# Fitting a minibinder to a venom phospholipase A2

How can a small helical protein cover a patch of aromatic and aliphatic side chains while also satisfying the hydroxyls, carboxylates and backbone groups among them? That is the problem posed by this site on phospholipase A2 (isozymes PA3A/PA3B/PA5) from Heloderma suspectum. Every structure and binding verdict here comes from computation, not experiment.

Target sequence: GAFIMPGTLWCGAGNAASDYSQLGTEKDTDMCCRDHDHCENWISALEYKHGMRNYYPSTISHCDCDNQFRSCLMKLKDGTADYVGQTYFNVLKIPCFELEEGEGCVDWNFWLECTESKIMPVAKLVSAAPYQAQAETQSGEGR

Starting minibinder, 78 residues: NIFISYENQFDYYKFALQFLSRRIAEGKLEGVEEALDDIEEEVREVLKEPDLTDEDRANFQYLLRMVARVRRELAAAQ

Modelled complex:
Amino acid sequence: GAFIMPGTLWCGAGNAASDYSQLGTEKDTDMCCRDHDHCENWISALEYKHGMRNYYPSTISHCDCDNQFRSCLMKLKDGTADYVGQTYFNVLKIPCFELEEGEGCVDWNFWLECTESKIMPVAKLVSAAPYQAQAETQSGEGR
Amino acid sequence: NIFISYENQFDYYKFALQFLSRRIAEGKLEGVEEALDDIEEEVREVLKEPDLTDEDRANFQYLLRMVARVRRELAAAQ
């Protein structure tokens, strides 16, 4: 089922927000998730898009979105943000994609064999980089 | 199903339950019971699979024990 992180409206499968401006009590973390949910370049689970079929069981996003997401969460130095980042990048290990000019199929026959290709931006998978929790490092310093 | 394997799914729920336990210790109780209900429901659905290996069955049974522990922590915090 859809699991939404307690204290957030945008962190999880689907969303619980009624409009863009609505945020949960974990406001800063939820803003990072909200921005990520509005990524312009993504491929749904099992969808063919950008010359590639996403065989991963979840939506994958363009690496720009995932990199911004990771950075957004890391800057907060917060336990909730670190949980979200560790779940996405370390536990689920969701990859991202870059777009590279290459030959992509644009037409298929009844048997799903490619019948027309052209040079277009084609998705190339990039493995998830580990998320490094920031809150445990800061709290240990006592500053 | 967002998981690539039962091992991946087990790690996800274990990590989630550890996080919920920490939220309870911090007094942040909003949504915790609902999350526990969701996790327990999903784990019990996995345990209904007829072809689940003994190792995976033991792992998911362990998750039910973790759920019970976190529910007791929640009850004590209220």

Target residues are always marked as such; all others belong to the binder. Initially, helix 1 lays Tyr12 against target Thr87 and Leu92, Phe15 against target Tyr83, Gln86 and Val91, and Phe19 against target Met5, Thr80 and Tyr83. Arg23 and Lys28 form salt bridges with target Glu26. Each candidate is built from, and compared with, the incumbent, meaning the best design so far.

## 1. p.Ile4Lys/p.Phe15Leu

What happens with lysine in the opening loop and leucine in helix 1?

Result: The predicted effect is negative, so the starting design stays. Lys4 keeps isoleucine's contact with target Tyr56 but loses target Pro57, while Leu15 trades target Val91 for target Thr87. Phe19 also leaves target Met5, and Arg23 loses its hydrogen bond to target Thr80. Neither substitution can be blamed alone.

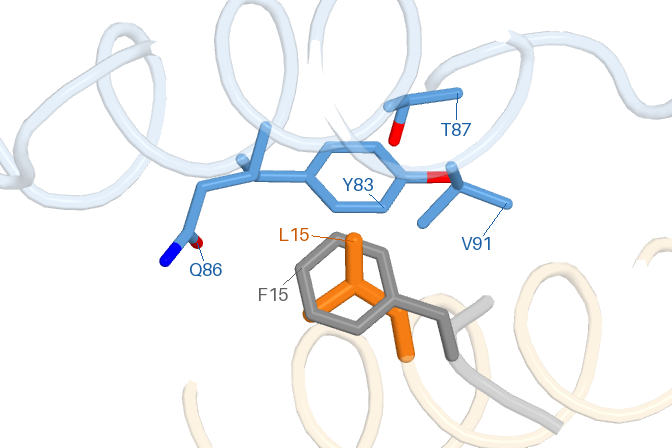
Close-up of p.Phe15Leu, with the old side chain gray, the new one orange, and target Tyr83, Gln86, Thr87 and Val91 blue. Dashes in these pictures mark polar contacts in a single prediction; some don't hold up in repeat predictions, and the text doesn't count them.

## 2. p.Asn8Gln/p.Phe15Leu

How does the same leucine fare alongside a longer amide in helix 1?

Result: This is a better predicted binder and becomes the incumbent. Where Asn8 hydrogen-bonds only to the backbone of target Val91, Gln8 also bonds to that of target Leu92 and rests against both residues. Its extra methylene plausibly supplies the reach. Leu15 sits as in candidate 1, and Ala16 meets target Tyr83. The credit belongs to the pair.

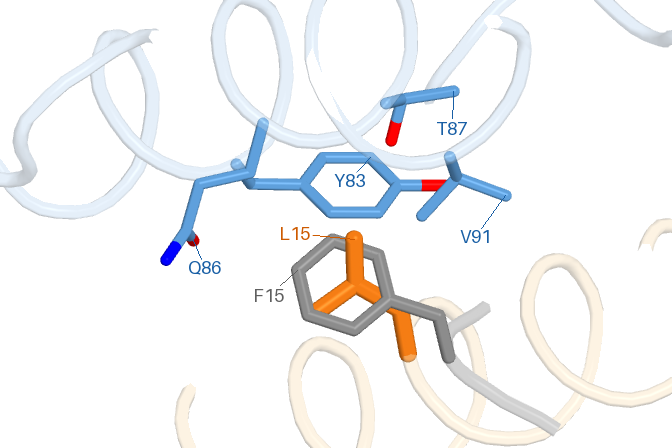
The p.Phe15Leu substitution beside target Tyr83, Gln86, Thr87 and Val91.

## 3. p.Phe3Thr/p.Asp11His

What follows from threonine in the opening loop and histidine in helix 1?

Result: The candidate scores far below the incumbent. The model cannot place it reliably, so its contacts are unknown. In the incumbent, Phe3 lies against target Leu92 and Asp11 grazes target Val91. Losing the ring's nonpolar cover, the negative charge, or both could be responsible.

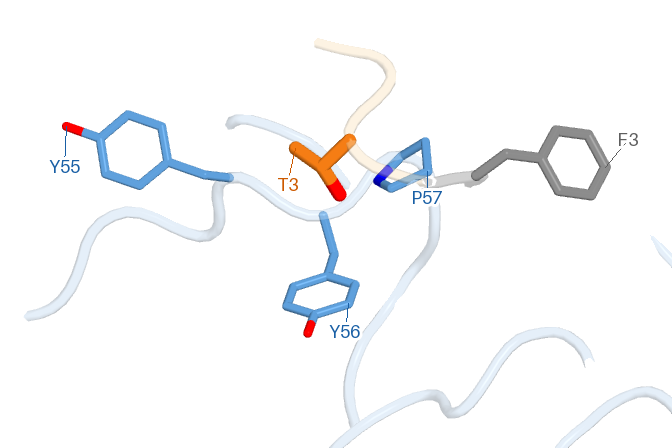
The p.Phe3Thr site with target Tyr55, Tyr56 and Pro57, the old binder overlaid on the new pose.

## 4. p.Ile4Lys/p.Phe19Tyr/p.Val46Ile/p.Ala68Pro

How do a loop lysine and a substitution in each helix add up?

Result: The predicted effect is about neutral, and the incumbent stays. Tyr19 gives up target Met5 but hydrogen-bonds to target Thr80 and the backbone of target Pro6. Position 4 moves from target Pro57 to a hydrogen bond with target Tyr56. Positions 46 and 68 make no lasting target contact, though proline's usual cost to a helix may offset the polar gains.

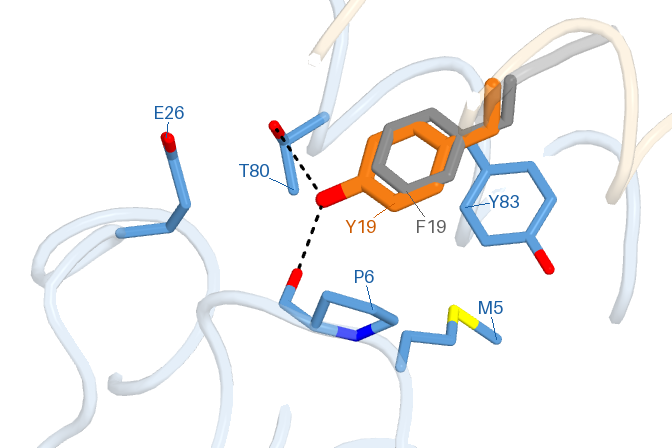
The p.Phe19Tyr substitution among target Met5, Pro6, Glu26, Thr80 and Tyr83.

## 5. p.Glu49Arg

Does reversing a charge in the loop after helix 2 matter?

Result: The candidate scores level with the incumbent and is not kept. Neither glutamate nor arginine steadily touches the target, which probably explains the indifference to charge.

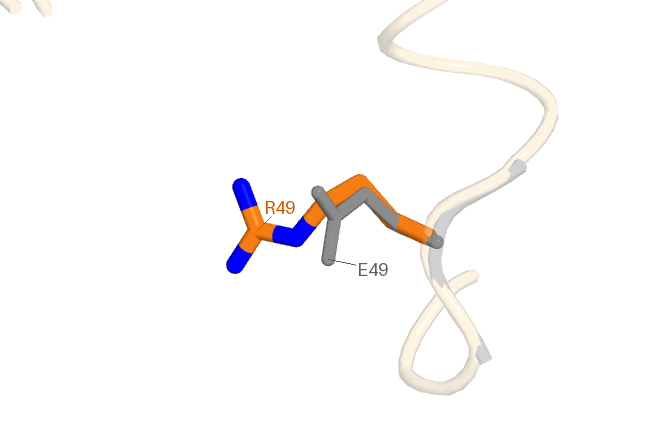
The p.Glu49Arg site, with no target residue near enough to draw.

## 6. p.Leu15Phe/p.Phe19Val/p.Ala35Phe/p.Ile39Leu

What comes of redistributing nonpolar bulk across helices 1 and 2?

Result: By the model, this candidate is far less likely to bind. No dependable pose emerges. Valine may be too short to replace Phe19 against target Met5, Thr80 and Tyr83, and Phe35 may crowd target Phe3 and Pro6, which alanine just brushes. The individual effects cannot be separated.

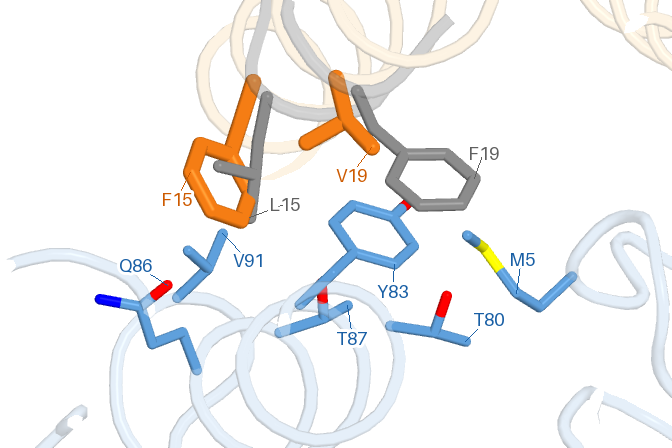
The p.Leu15Phe/p.Phe19Val substitutions with target Met5, Thr80, Tyr83, Gln86, Thr87 and Val91.

## 7. p.Ile4Thr/p.Ala77Lys

What do polar residues in the opening loop and helix 3 do?

Result: Predicted binding is essentially unchanged, and neither is kept. Threonine, branched like isoleucine, still rests on target Pro57, suggesting that this contact needs no large hydrophobe. Position 77 stays outside the interface.

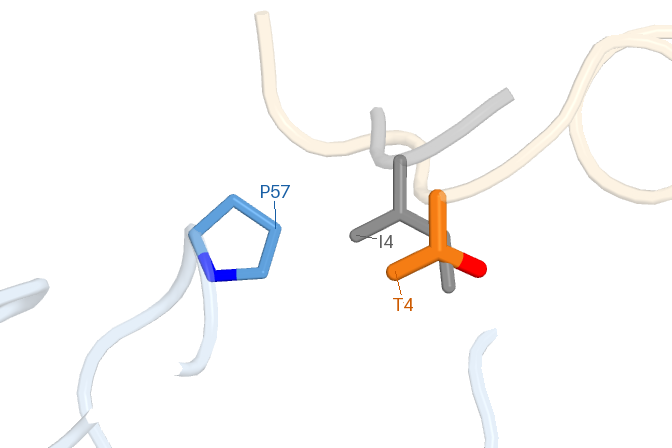
The p.Ile4Thr substitution next to target Pro57.

## 8. p.Asn59Arg

How does an added positive charge on helix 3 fare?

Result: The candidate roughly ties with the incumbent, which stays. Neither residue at position 59 engages the target. Tyr12 gains hydrogen bonds to the backbone of target Ala2 and Phe3, but these bring no evident advantage.

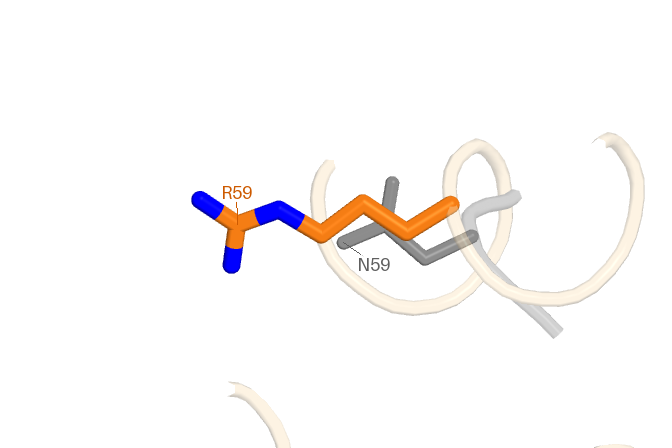
The p.Asn59Arg site, with no target residue within drawing range.

## 9. p.Asp11Trp/p.Arg22Leu

What if two charged residues on helix 1 become hydrophobic?

Result: The predicted effect is strongly negative. Trp11 only skims target Val91, as aspartate does, and Leu22, like arginine, finds no steady partner. The new nonpolar surface therefore seems to bury little. Meanwhile Gln8, Tyr12 and Phe19 lose packing against target Val91, Leu92 and Met5, respectively, which may account for some of the drop.

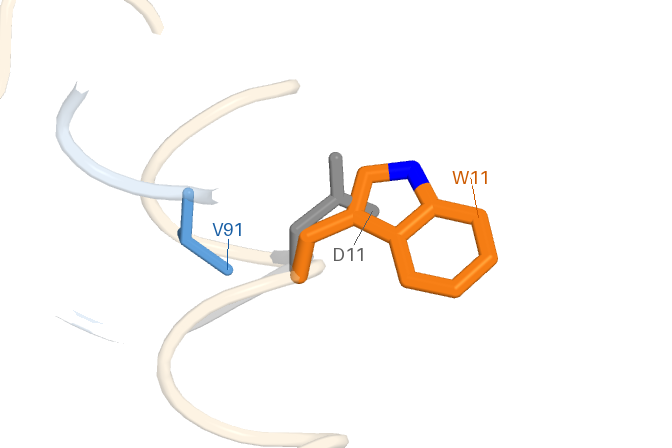
The p.Asp11Trp substitution near target Val91.

## 10. p.Ile4Val/p.Gln8Asp/p.Ala16Ile/p.Glu42His

How does the design respond to altered sizes and charges in the opening loop and first two helices?

Result: It is a much poorer predicted binder, with no trustworthy placement. Aspartate cannot donate hydrogen bonds as Gln8 can, and isoleucine may crowd the spot where Ala16 meets target Tyr83. Glu42's hydrogen bond to the backbone of target Gly1 is also at risk. Any of these might contribute.

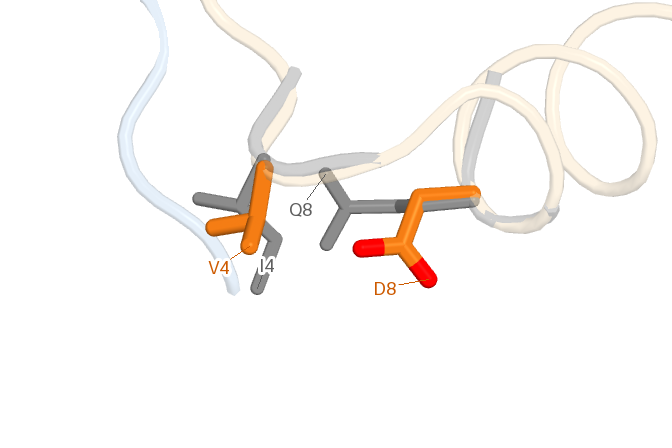
The p.Ile4Val/p.Gln8Asp sites, the old binder overlaid on the new pose, with no target residue close enough to show.

## 11. p.Gln8Asn/p.Leu15Phe/p.Glu49Arg/p.Asp56Glu

What if helix 1 reverts to its starting sequence while a loop and helix 3 also change?

Result: This candidate scores below the incumbent. Asn8 retains only the backbone hydrogen bond to target Val91, Phe15 exchanges target Thr87 for target Val91, and Ala16 leaves target Tyr83. Since positions 49 and 56 lie off the interface, the paired reversion is the likeliest cause.

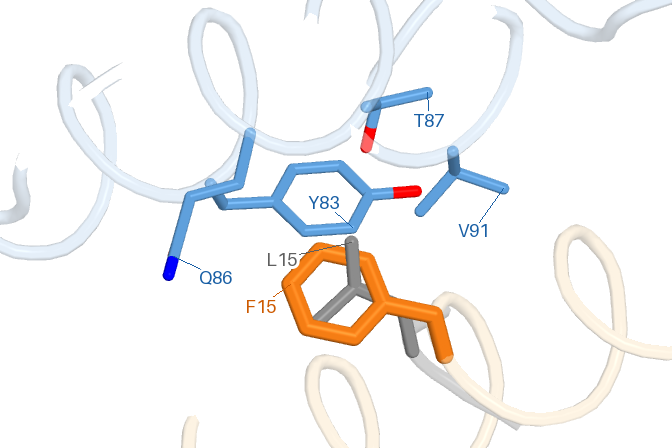
The p.Leu15Phe substitution facing target Tyr83, Gln86, Thr87 and Val91.

## 12. p.Arg22Met

What does a flexible, uncharged replacement for this helix 1 arginine do?

Result: The model makes it less likely to bind. Met22 touches target Gly79, where arginine has no steady contact, and Ile4 loses target Pro57. With target Glu136 nearby, the positive charge may offer an attraction that methionine's packing cannot replace.

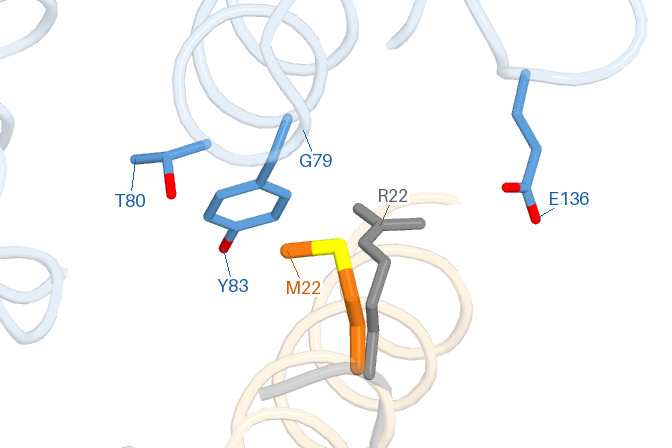
The p.Arg22Met substitution with target Gly79, Thr80, Tyr83 and Glu136.

## 13. p.Ile2Tyr/p.Leu15His

How do polar rings compare with aliphatic side chains in the opening loop and helix 1?

Result: Their predicted effect is negative. Position 2 leaves target Ala2 and Leu92 for target Ala13. His15 keeps leucine's partners, adds target Val91 and hydrogen-bonds to target Thr87, but Gln8 and Ala16 lose packing. The new bond may not repay those losses and the cost of burying a polar ring.

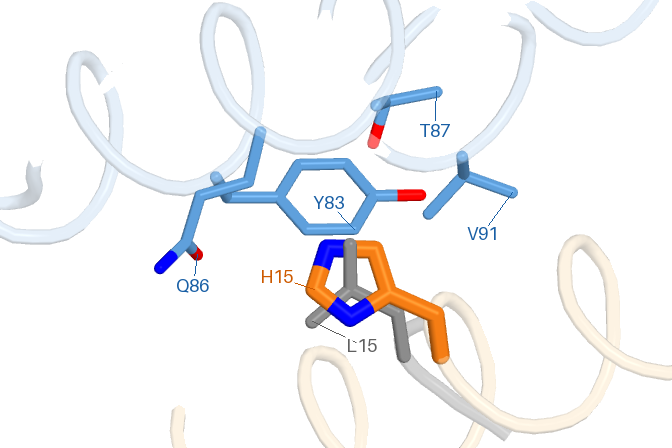
The p.Leu15His substitution against target Tyr83, Gln86, Thr87 and Val91.

## 14. p.Ile2Trp/p.Asp11Lys/p.Phe19Trp/p.Glu42Leu

What happens when two tryptophans arrive and helices 1 and 2 each lose a carboxylate?

Result: The candidate scores far below the incumbent, and its pose is uncertain. Tryptophan may be too large where Ile2 meets target Leu92 or where Phe19 meets target Tyr83. Leucine's side chain also cannot reproduce Glu42's hydrogen bond to target Gly1.

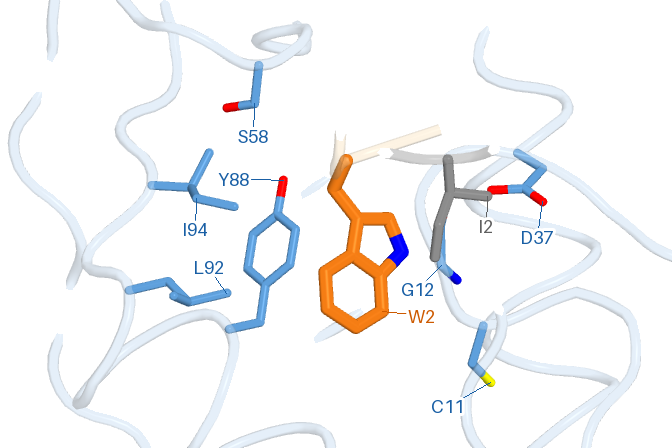
The p.Ile2Trp site with target residues including Tyr88, Leu92 and Ile94, the old binder overlaid on the new pose.

## 15. p.Tyr12Glu/p.Ala16Tyr/p.Glu30Trp/p.Glu42Gln

What if tyrosine moves one turn along helix 1, joined by a loop tryptophan and a helix 2 amide?

Result: Binding becomes much less likely, by the model. Position 12 abandons target Thr87 and Leu92 for target Gly1 and Phe3. Tyr16 and Gln42 also meet target Phe3, and Trp30 rests on target Pro6. The binder's own Ile2 and Phe3 both release target Leu92, suggesting that the new contacts are poor compensation for uncovering it.

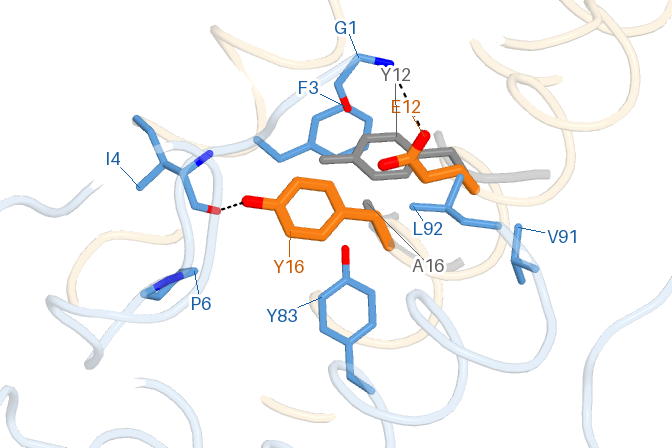
The p.Tyr12Glu/p.Ala16Tyr substitutions with target residues including Gly1, Phe3, Tyr83 and Leu92.

## 16. p.Ile2Asn/p.Tyr12Gly/p.Gly31Tyr/p.Ala35Tyr

What if the opening loop gains an amide, helix 1 loses a ring, and tyrosines appear in and just before helix 2?

Result: The predicted effect is roughly neutral, so the incumbent stays. The pose shifts, with Gly12 scarcely reaching target Val91 and Asn2 hydrogen-bonding to target Tyr56. Replacing small residues with marginal contacts, Tyr31 and Tyr35 cover target Pro6 and hydrogen-bond to target Glu26 and Tyr83, respectively. These gains may balance the missing Tyr12 ring.

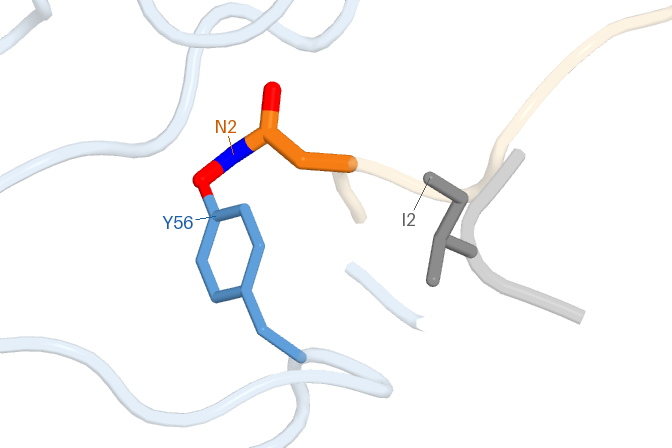
The p.Ile2Asn site beside target Tyr56, the old binder overlaid on the new pose.

## 17. p.Ile4Lys/p.Asp38Ser/p.Glu49Arg/p.Val70Leu

How does a more positive binder fare, with substitutions in two loops and helices 2 and 3?

Result: It is a slightly better predicted binder, and all four substitutions are carried forward. Lys4 trades isoleucine's packing on target Pro57 for a light touch on target Tyr56. Ser38 newly grazes target Phe3, while positions 49 and 70 remain off the interface. These contacts do not explain the gain.

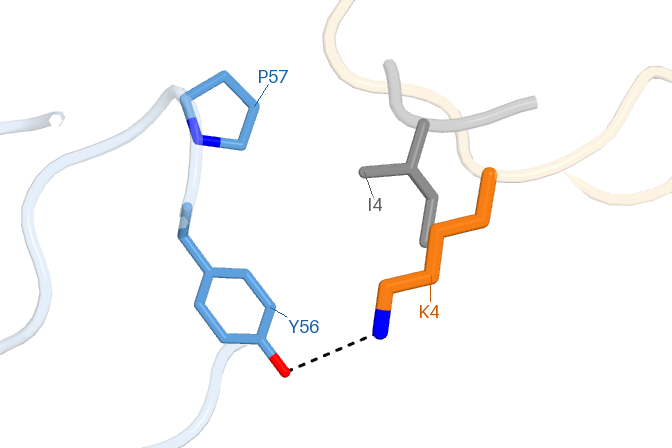
The p.Ile4Lys substitution near target Tyr56 and Pro57.

## 18. p.Ser21Ala

Does removing a hydroxyl from helix 1 make a difference?

Result: The predicted effect is slightly positive, making this the incumbent. Neither residue holds a target contact. Alanine favors helices more than serine does, so it may steady the helix that carries most of the interface.

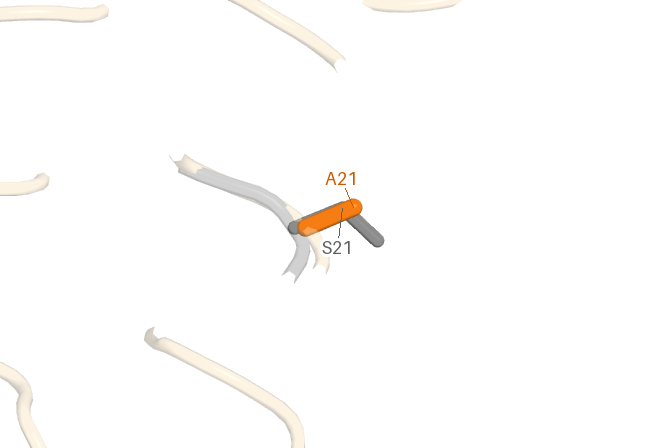
The p.Ser21Ala site, with no target residue close enough to appear.

## 19. p.Tyr12Ser/p.Lys28Arg

What comes of serine in helix 1 and arginine in the following loop?

Result: This is a far poorer predicted binder, and the model settles on no reliable pose. Serine cannot match Tyr12's coverage of target Thr87 and Leu92. That seems the likelier cause, since arginine preserves the charge that Lys28 offers target Glu26, but neither substitution is tested alone.

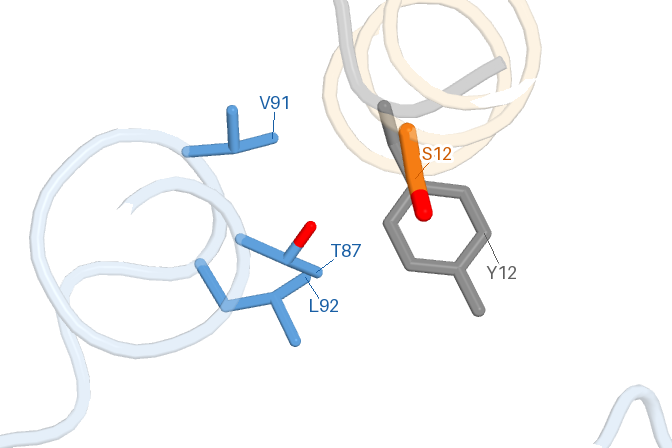
The p.Tyr12Ser substitution with target Thr87, Val91 and Leu92.

## What the predictions favor

Candidate 18 is the overall best, scoring far above the start with a confidently modelled interface. It carries p.Ile4Lys/p.Asn8Gln/p.Phe15Leu/p.Ser21Ala/p.Asp38Ser/p.Glu49Arg/p.Val70Leu.

Final sequence: NIFKSYEQQFDYYKLALQFLARRIAEGKLEGVEEALDSIEEEVREVLKRPDLTDEDRANFQYLLRMVARLRRELAAAQ

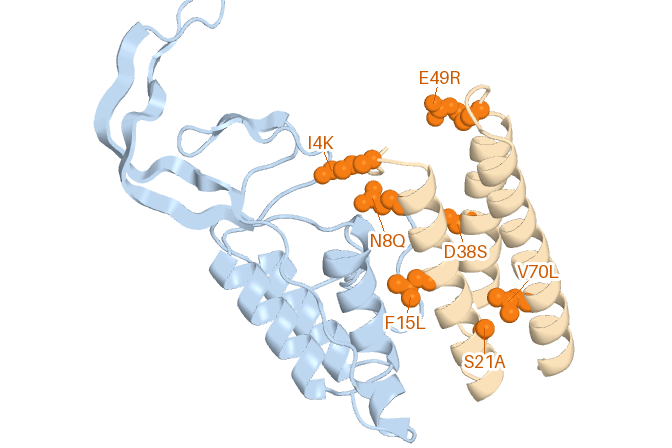
The whole final complex, with the target pale blue, the binder pale orange, and side chains that differ from the start as orange spheres.

The predictions favor a closely fitted nonpolar face on helix 1: Tyr12 over target Thr87 and Leu92, medium-sized Leu15 and small Ala16 against target Tyr83, and an aromatic ring at position 19 beside target Thr80. That ring is phenylalanine here, though tyrosine appears tolerable. Ile2 and Phe3 add cover for target Leu92. Together with Leu15, position 8 does best as glutamine, a donor long enough to reach the backbone of target Val91 and Leu92.

Around this face, the favored residues are polar. In the final model, Arg23 and Lys28 pair with target Glu26, Arg22 pairs with target Glu136, and Glu42 hydrogen-bonds to the backbone of target Gly1. Positions 4, 49 and 59 appear more permissive.

The predictions argue against making position 22 hydrophobic or shrinking the rings at positions 3, 12 and 19. Loss of Tyr12 is tolerated only alongside new tyrosine contacts from positions 31 and 35. Every candidate replacing Asp11 or Glu42 also scores far lower, although always with other substitutions present, so keeping both is the cautious choice.